The target is a MerR family transcriptional regulator from Desulfovibrionales, possibly a single domain of it. The site combines a proline-rich loop with a helical surface whose hydrophobic residues are bordered by charged ones.

Target sequence: MQIREHGLPAPSVRIGTREFLELTGLTEAALAELVRMNWIVPARTAQRECLFMAADVPRVRRYVRLCMDFELHAVAGSIIVDLLERIDMLERQVRSLSGR

The binder is a 93-residue minibinder that meets this site with its β-strands.

Starting sequence: SLTPAEEFKKFLEENYGKVEVDEDGDMKAVKEDKETGTKIYIFAYEENGRFDVLVILYQIKTGKSADAEFNVKPSDVEKEIEKAVEKQMKKVQ

Predicted complex (target, then binder):
């Protein structure tokens, strides 16, 4: 189990680059940009294969949709997705604390 | 007796094929549904007595995909996966 930057655990299951591109709909160039930005951080195997977190698939799909719908640059889209994830986390905390 | 995670893994094996489990206990199952021409991915882990589940459907010929993510108690996980697969299947047809 791995910890996301907001302190919540997330699935650590990894998939290869081909599956990641297929499932997200990214081009190789778009993926390279997200990696260069350190927004998507792959692991490398001993064989130098890139492995991506399965949990990043819905993050990237949301990013792609937002960038397309609002004609956003990559940095703006990534910030919005991170803010939405933070909101989701805070809502879970509020529900836990309020007992509802 | 089986733990909820062991019961869930058995459900995935019976319905979605071979289950890969990593060192942290996170699960992956992939089934090719030949009738629809889709791959059905189930990714999951247990957190605080609940399951966090990611369902992805991928239409092989068109490349369309759809996903759903949910967090549910063990007693609901099988039903919620079936609902998610059915709903997302409509989006990739």
């Amino acid at each position: 189990m791995q910890i996301r930057e907001h302190g919540l655990p997330a699935p650590s299951v990894r998939i290869g680059t081909r599956e990641f591109l297929e499932l997200t709909g990214l081009t190789e160039a778009a993926l390279a940009e997200l990696v260069r930005m350190n927004w998507i951080v792959p692991a490398r195997t001993a064989q130098r294969e890139c492995l991506f977190m399965a949990a990043d698939v819905p993050r990237v799909r949301r990013y792609v949709r937002l960038c397309m719908d609002f004609e956003l640059h990559a940095v703006a889209g990534s910030i919005i997705v991170d803010l939405l994830e933070r909101i989701d986390m805070l809502e879970r905390q509020v529900r836990s604390l309020s007992g509802r | 007796s089986l733990t909820p995670a062991e019961e869930f893994k058995k459900f995935l094996e019976e319905n979605y094929g071979k289950v890969e489990v990593d060192e942290d206990g996170d699960m992956k199952a992939v089934k090719e549904d030949k009738e629809t021409g889709t791959k059905i991915y189930i990714f999951a882990y247990e957190e605080n007595g609940r399951f966090d589940v990611l369902v992805i459907l991928y239409q092989i010929k068109t490349g369309k995909s759809a996903d759903a993510e949910f967090n549910v108690k063990p007693s609901d996980v099988e039903k919620e996966i079936e609902k998610a697969v059915e709903k997302q299947m409509k989006k990739v047809q």

All structures here are computed, and each mutation's effect is inferred from how a prediction rates the interface, with nothing measured. Each step mutates the parent sequence, meaning the best binder so far, and only a variant that ranks better replaces it.

## Step 1: M27Y+S65D

Met27 on strand 2 grazes target Val13, while Ser65 on strand 5 hydrogen-bonds to target Arg61 and the Leu23 backbone. What does M27Y+S65D do?

Result: The variant ranks worse and cannot be placed reliably on the target. Aspartate near an arginine looks attractive, but either it or the bulky tyrosine could be responsible.

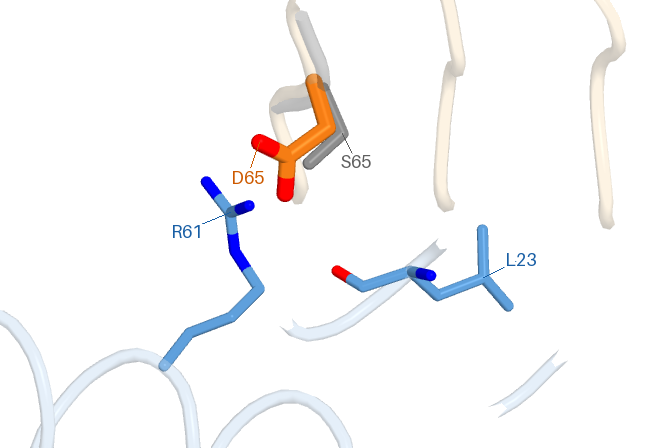
S65D near target Leu23 and Arg61, with the old side chain gray, the new one orange and target residues blue. Each close-up shows one of several predicted models, with close polar atoms joined by dashes; the text follows the consensus of the predictions, so the two can differ.

## Step 2: I56Y

Ile56 on strand 4 rests against target Leu23 and Val57. How does the aromatic replacement I56Y fare?

Result: It scores below the parent sequence, with no dependable binding position. Tyrosine is probably too long or too polar for this hydrophobic patch.

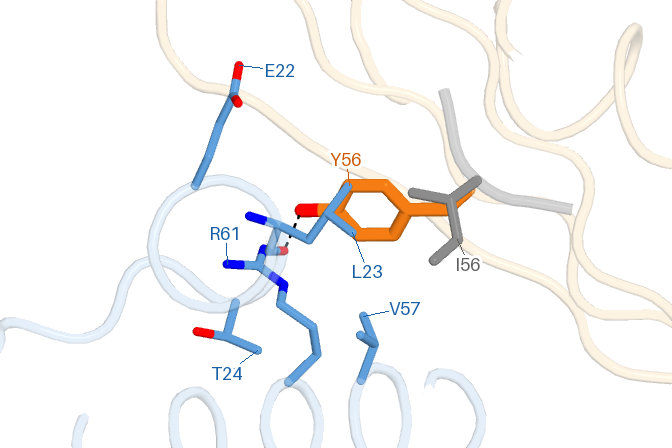
I56Y with target Glu22, Leu23, Thr24, Val57 and Arg61.

## Step 3: Y58R

Tyr58 on strand 4 lies against target Glu22 and Leu23. What happens when Y58R trades its ring for a positive charge?

Result: Y58R ranks better and is carried forward. Arg58 only brushes target Glu22, so general charge attraction is a likelier reason than a fixed salt bridge. Binder Asp26 also gains contact with target Val13 while giving up a hydrogen bond to Ser12, and binder Tyr41 reaches target Glu19.

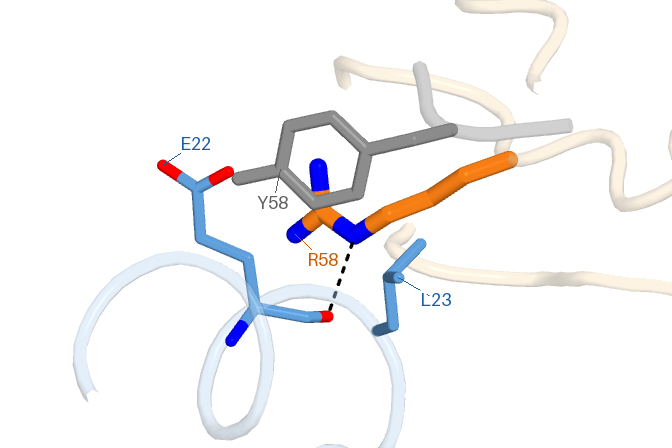
Y58R beside target Glu22 and Leu23.

## Step 4: N71S

Asn71 on strand 5 has no lasting contact with the target. Does shortening it with N71S matter?

Result: The mutation is predicted to be harmless, but is not kept. Serine also stays clear of the target, which probably explains why little changes.

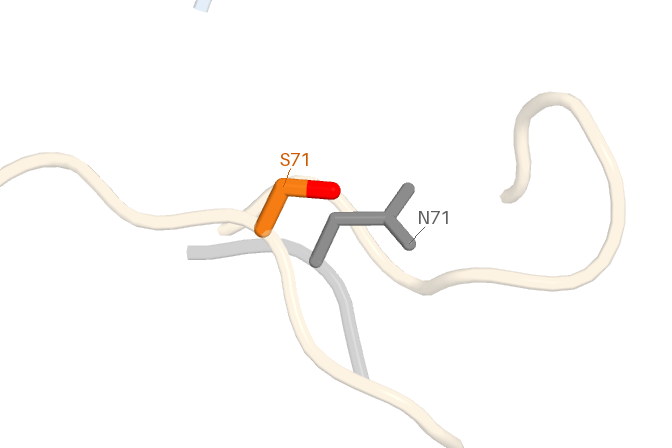
N71S, with no target residue near enough to draw.

## Step 5: F43V

Phe43 on strand 3 sits among target Val13, Ile15 and Ala54. What comes of F43V, which is still hydrophobic but smaller?

Result: The design ranks worse, and its placement becomes uncertain. Valine likely cannot span the space that the ring fills between the target's loop and helix.

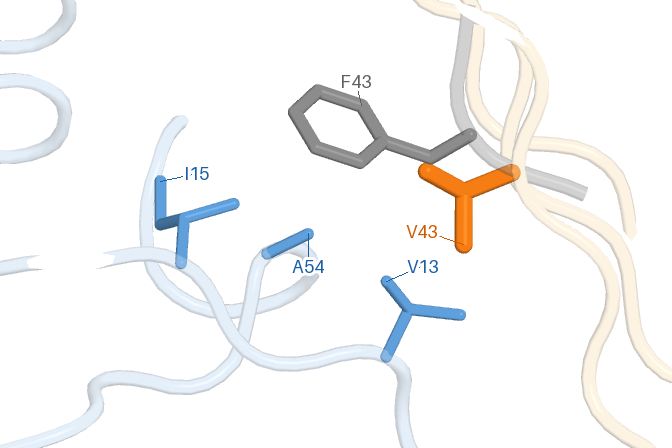
F43V with target Val13, Ile15 and Ala54.

## Step 6: K39R+E47F

On strand 3, Lys39 makes no consistent target contact and Glu47 hydrogen-bonds to target Gln2. How does K39R+E47F compare?

Result: It scores far below the parent sequence, and no reliable complex emerges. Replacing a polar contact with a hydrophobic ring seems the more disruptive change, but the two mutations are not separated.

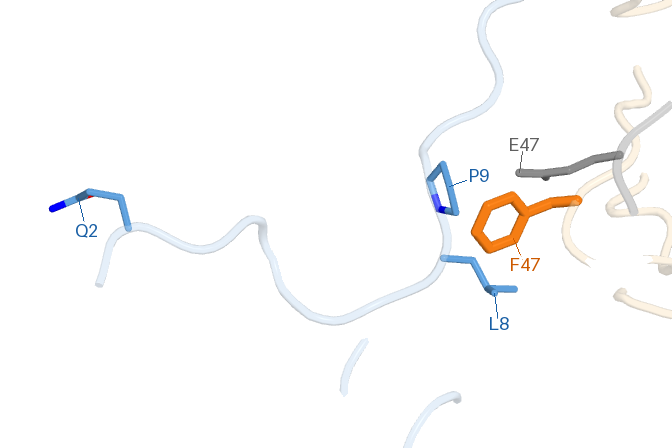
E47F near target Gln2, Leu8 and Pro9.

## Step 7: Y45F

In the parent sequence, Tyr45 on strand 3 hydrogen-bonds to the backbone of target Gln2. What if Y45F removes its hydroxyl?

Result: The two rank about the same, so tyrosine stays. Phe45 lies against target Met1, Pro9, Ala10 and Pro11, and this nonpolar contact may offset the lost hydrogen bond.

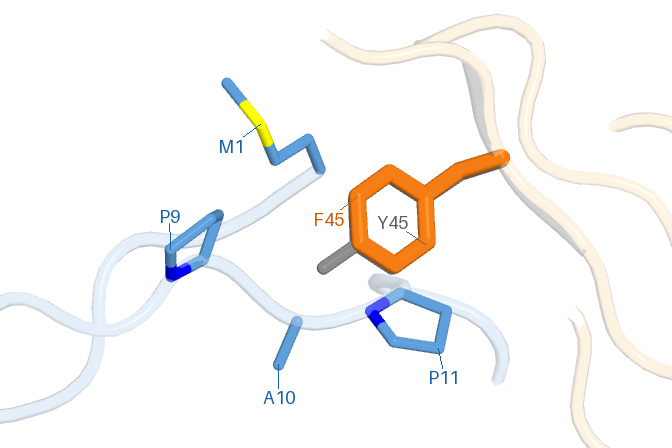
Y45F with target Met1, Pro9, Ala10 and Pro11.

## Step 8: G63E

Gly63 on strand 5 has no regular partner on the target. What is the effect of adding an acidic side chain with G63E?

Result: It is predicted to be harmful. Glu63 finds no partner either, yet the binder sits differently. Contacts do not explain this, though the backbone may need glycine's flexibility.

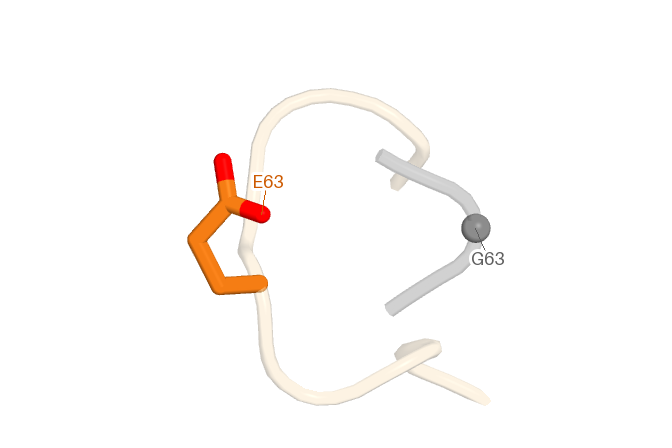
G63E, with no target residue within drawing range.

## Step 9: F43W

Binder Phe43 touches target Val13, Ile15 and Ala54. How does the larger ring of F43W do there?

Result: Tryptophan ranks worse, leaving the binding position unresolved. Together with the valine variant, this suggests a space closely matched to phenylalanine.

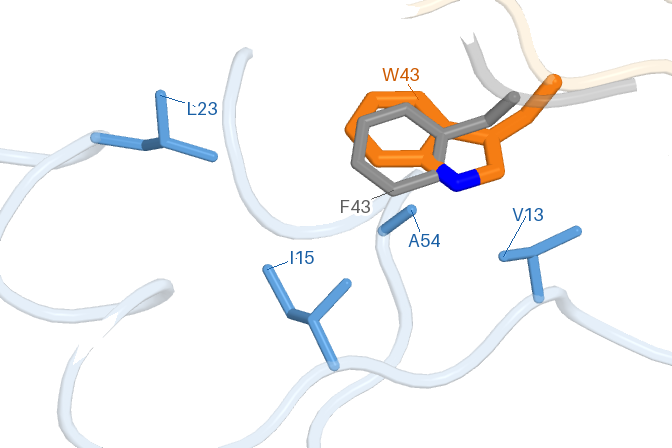
F43W among target Val13, Ile15, Leu23 and Ala54.

## Step 10: D26M

Asp26 on strand 2 lies against target Ser12 and Val13 and hydrogen-bonds to their backbone. What does the nonpolar D26M bring?

Result: The variant scores below its parent and has no trustworthy placement. Exposed loop backbone probably suits a short polar neighbour more than a long hydrophobic one.

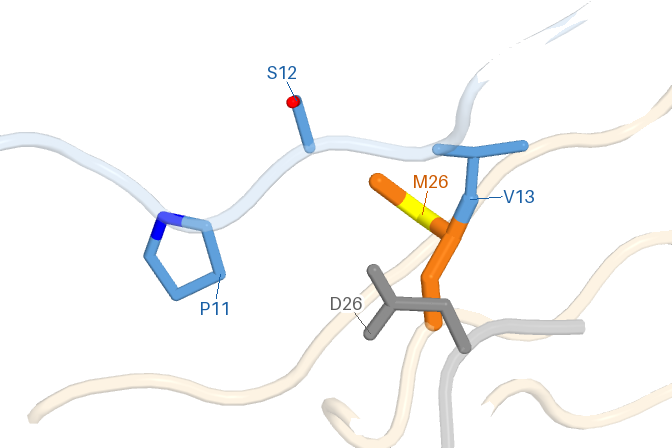
D26M beside target Pro11, Ser12 and Val13.

## Step 11: F43Y

F43Y adds just a hydroxyl to the binder ring that meets target Val13, Ile15 and Ala54. Where does it rank?

Result: It ranks far worse, without a well-defined complex. The hydroxyl may be forced into nonpolar surroundings, where it would shed water without gaining a hydrogen-bond partner.

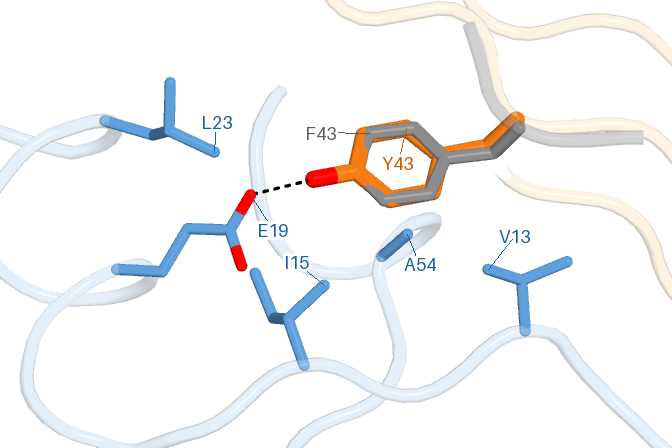
F43Y with target Val13, Ile15, Glu19, Leu23 and Ala54.

## Step 12: D26N

Binder Asp26 hydrogen-bonds to the target backbone at Ser12 and Val13. What follows when D26N keeps its size but removes its charge?

Result: The mutation is predicted to be helpful and joins the parent sequence. Asn26 still rests on both residues, although the hydrogen bonds are gone. A neutral amide may be less costly to bury than a carboxylate while remaining, unlike methionine, compact and polar.

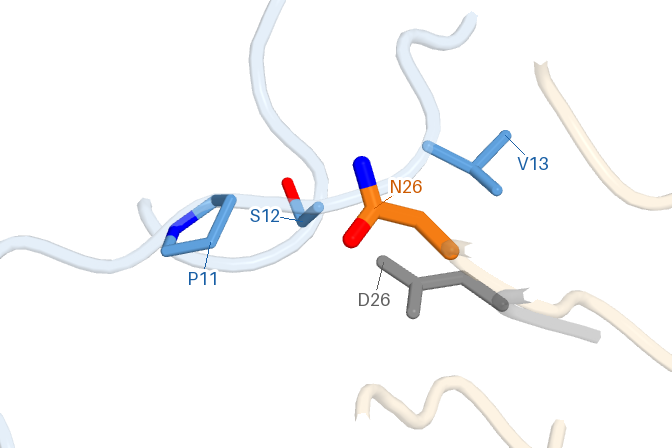
D26N beside target Pro11, Ser12 and Val13.

## Step 13: F70M+Q88Y

Neither Phe70 on strand 5 nor Gln88 on helix 2 keeps contact with the target. Does F70M+Q88Y make a difference?

Result: The pair ranks worse. Both new residues remain off the interface, and binder Asp67 gains packing against target Arg61. That does not account for the decline, which might originate within the binder's own fold.

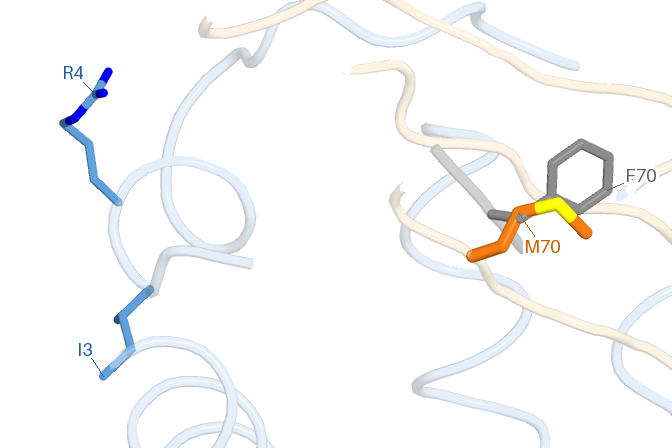
F70M with target Ile3 and Arg4.

## Step 14: D52E+E69D

Asp52 on strand 4 has no stable target contact, and Glu69 on strand 5 skims target Pro58. How does D52E+E69D, which alters lengths but not charges, perform?

Result: It scores below the parent sequence. Neither new residue holds a target contact, and the binder shifts, taking its Phe43 from target Leu23 toward Val13. Length seems to matter at one or both positions.

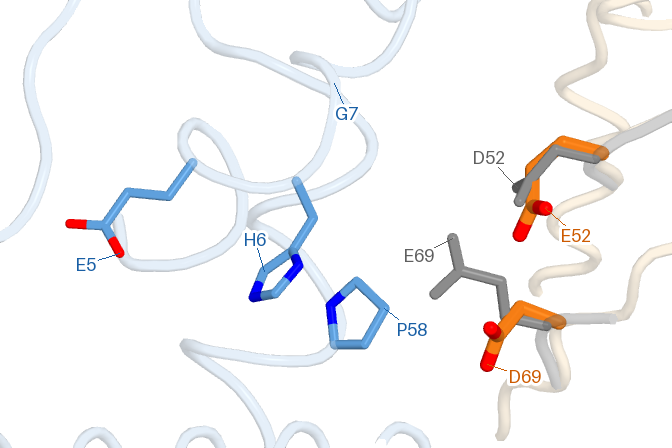
D52E+E69D with target Glu5, His6, Gly7 and Pro58.

## Step 15: L54M+I56F

On strand 4, Leu54 touches target Pro58, and Ile56 touches target Leu23 and Val57. What does reshaping this hydrophobic pair with L54M+I56F do?

Result: The design ranks far worse. In a shifted complex, Met54 meets target Ala54 and Ala55, while Phe56 meets target Val57 and Pro58 but misses Leu23. The new shapes probably spoil the fit, even though binder Arg58 gains a salt bridge to target Glu22.

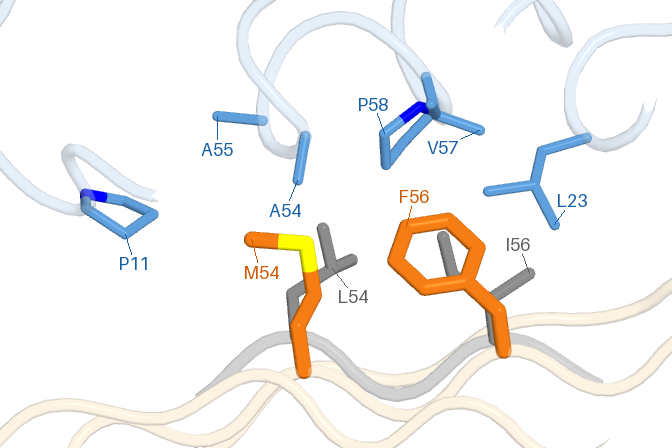
L54M+I56F with target Pro11, Leu23, Ala54, Ala55, Val57 and Pro58.

## Step 16: Y45S

Tyr45 on strand 3 now leans on target Pro11. What happens when Y45S removes the ring but retains a hydroxyl?

Result: Y45S scores above the parent sequence and is kept. Ser45 still touches target Pro11 and adds a hydrogen bond to the Ser12 backbone. The binder shifts, so that its Phe43 leaves target Leu23 for Pro11 and Val13, and its Asp52 reaches target Pro9. The small side chain likely lets the loop settle closer to the sheet.

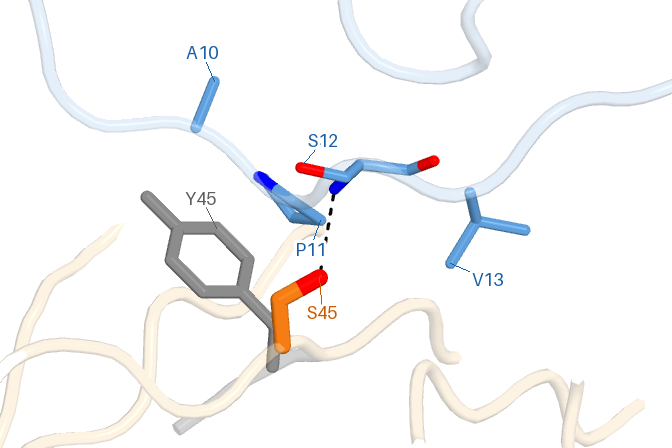
Y45S with target Ala10, Pro11, Ser12 and Val13.

## Step 17: L54R+S65K

Binder Leu54 now contacts target Pro11, Ala54 and Pro58, while binder Ser65 hydrogen-bonds to target Arg61. How are the positive charges of L54R+S65K received?

Result: They are predicted to be very harmful, and the binder has no settled position. Arginine may bury a charge in a hydrophobic patch, and lysine may repel target Arg61. Either could contribute.

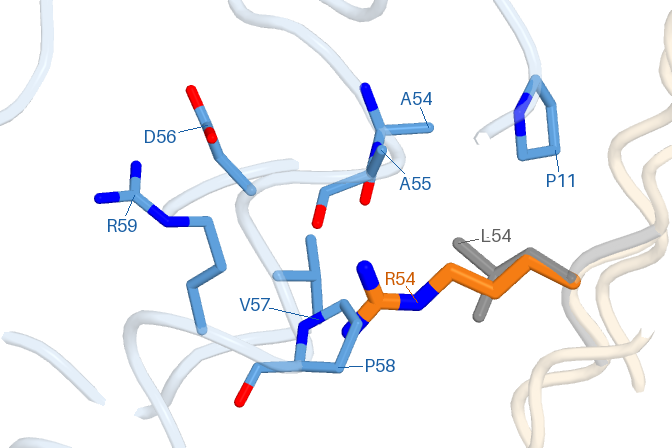
L54R near target Pro11 and the stretch from Ala54 to Arg59.

## Step 18: D52A

Asp52 on strand 4 now lies along target Pro9, Ala10 and Pro11. What does trimming it with D52A change?

Result: The variant scores about level with its parent and is not adopted. Ala52 still touches target Ala10 and Pro11, and binder Asn71 gains a hydrogen bond to the backbone of target Pro9. The carboxylate appears dispensable.

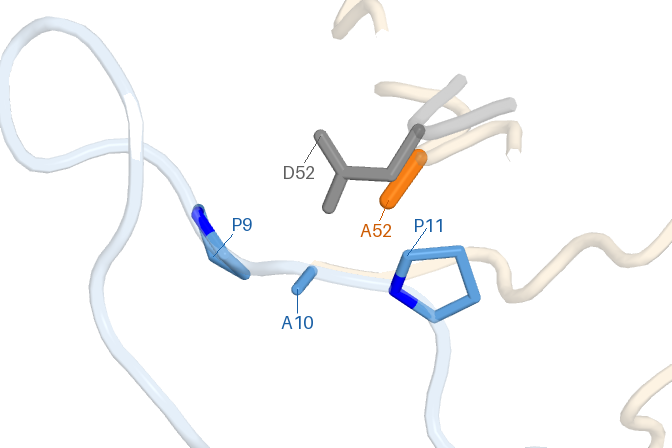
D52A alongside target Pro9, Ala10 and Pro11.

## Step 19: E47K+S65V

Glu47 on strand 3 now lacks a steady target partner, while Ser65 on strand 5 hydrogen-bonds to target Arg61 through both backbone and side chain. How does E47K+S65V fare?

Result: The pair ranks better, and both mutations are kept. Lys47 hydrogen-bonds to target Ser12 and the Ala10 backbone. Val65 retains the backbone bond to target Arg61 and lies against that residue, while binder Arg58 gains contact with target Leu23. The benefit may come from the loop bonds, the added packing or both.

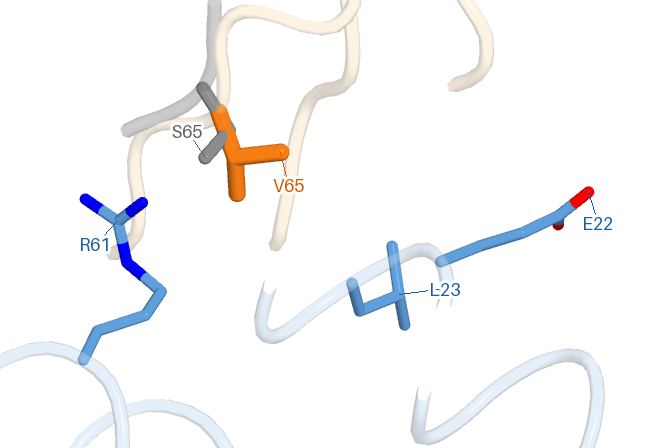
S65V with target Glu22, Leu23 and Arg61.

## What this target wants

The best design carries D26N+Y45S+E47K+Y58R+S65V. It ranks far better than the start, and its interface is predicted with confidence.

Final sequence: SLTPAEEFKKFLEENYGKVEVDEDGNMKAVKEDKETGTKIYIFASEKNGRFDVLVILRQIKTGKVADAEFNVKPSDVEKEIEKAVEKQMKKVQ

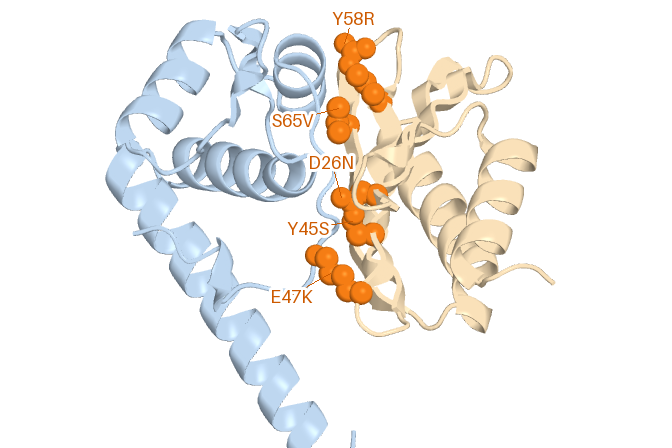
The whole final complex, with the target pale blue, the binder pale orange and side chains that differ from the start as orange spheres.

The predictions favor a closely fitted hydrophobic centre. Binder Phe43 meets target Pro11, Val13, Ile15 and Ala54, and it outranks smaller, larger and more polar replacements. Beside it, aliphatic side chains suit the surface, with binder Leu54 on target Pro11, Ala54 and Pro58, and binder Ile56 on target Leu23 and Val57.

Along the target loop, they favor compact, neutral polar residues at binder positions 26 and 45. Lys47 adds hydrogen bonds there, though its benefit is seen only together with Val65. At the charged border, the modelled complex pairs binder Lys28 with target Glu19 and binder Asp67 with target Arg61, which also bonds to the backbone of binder Val65. Binder Tyr41 and Arg58 cover target Leu23.

The predictions argue against bulky rings at binder position 56, a long hydrophobic side chain at 26 and glutamate in place of Gly63. Paired mutations also suggest avoiding positive charge at 54 and either charge at 65, although those effects are not isolated.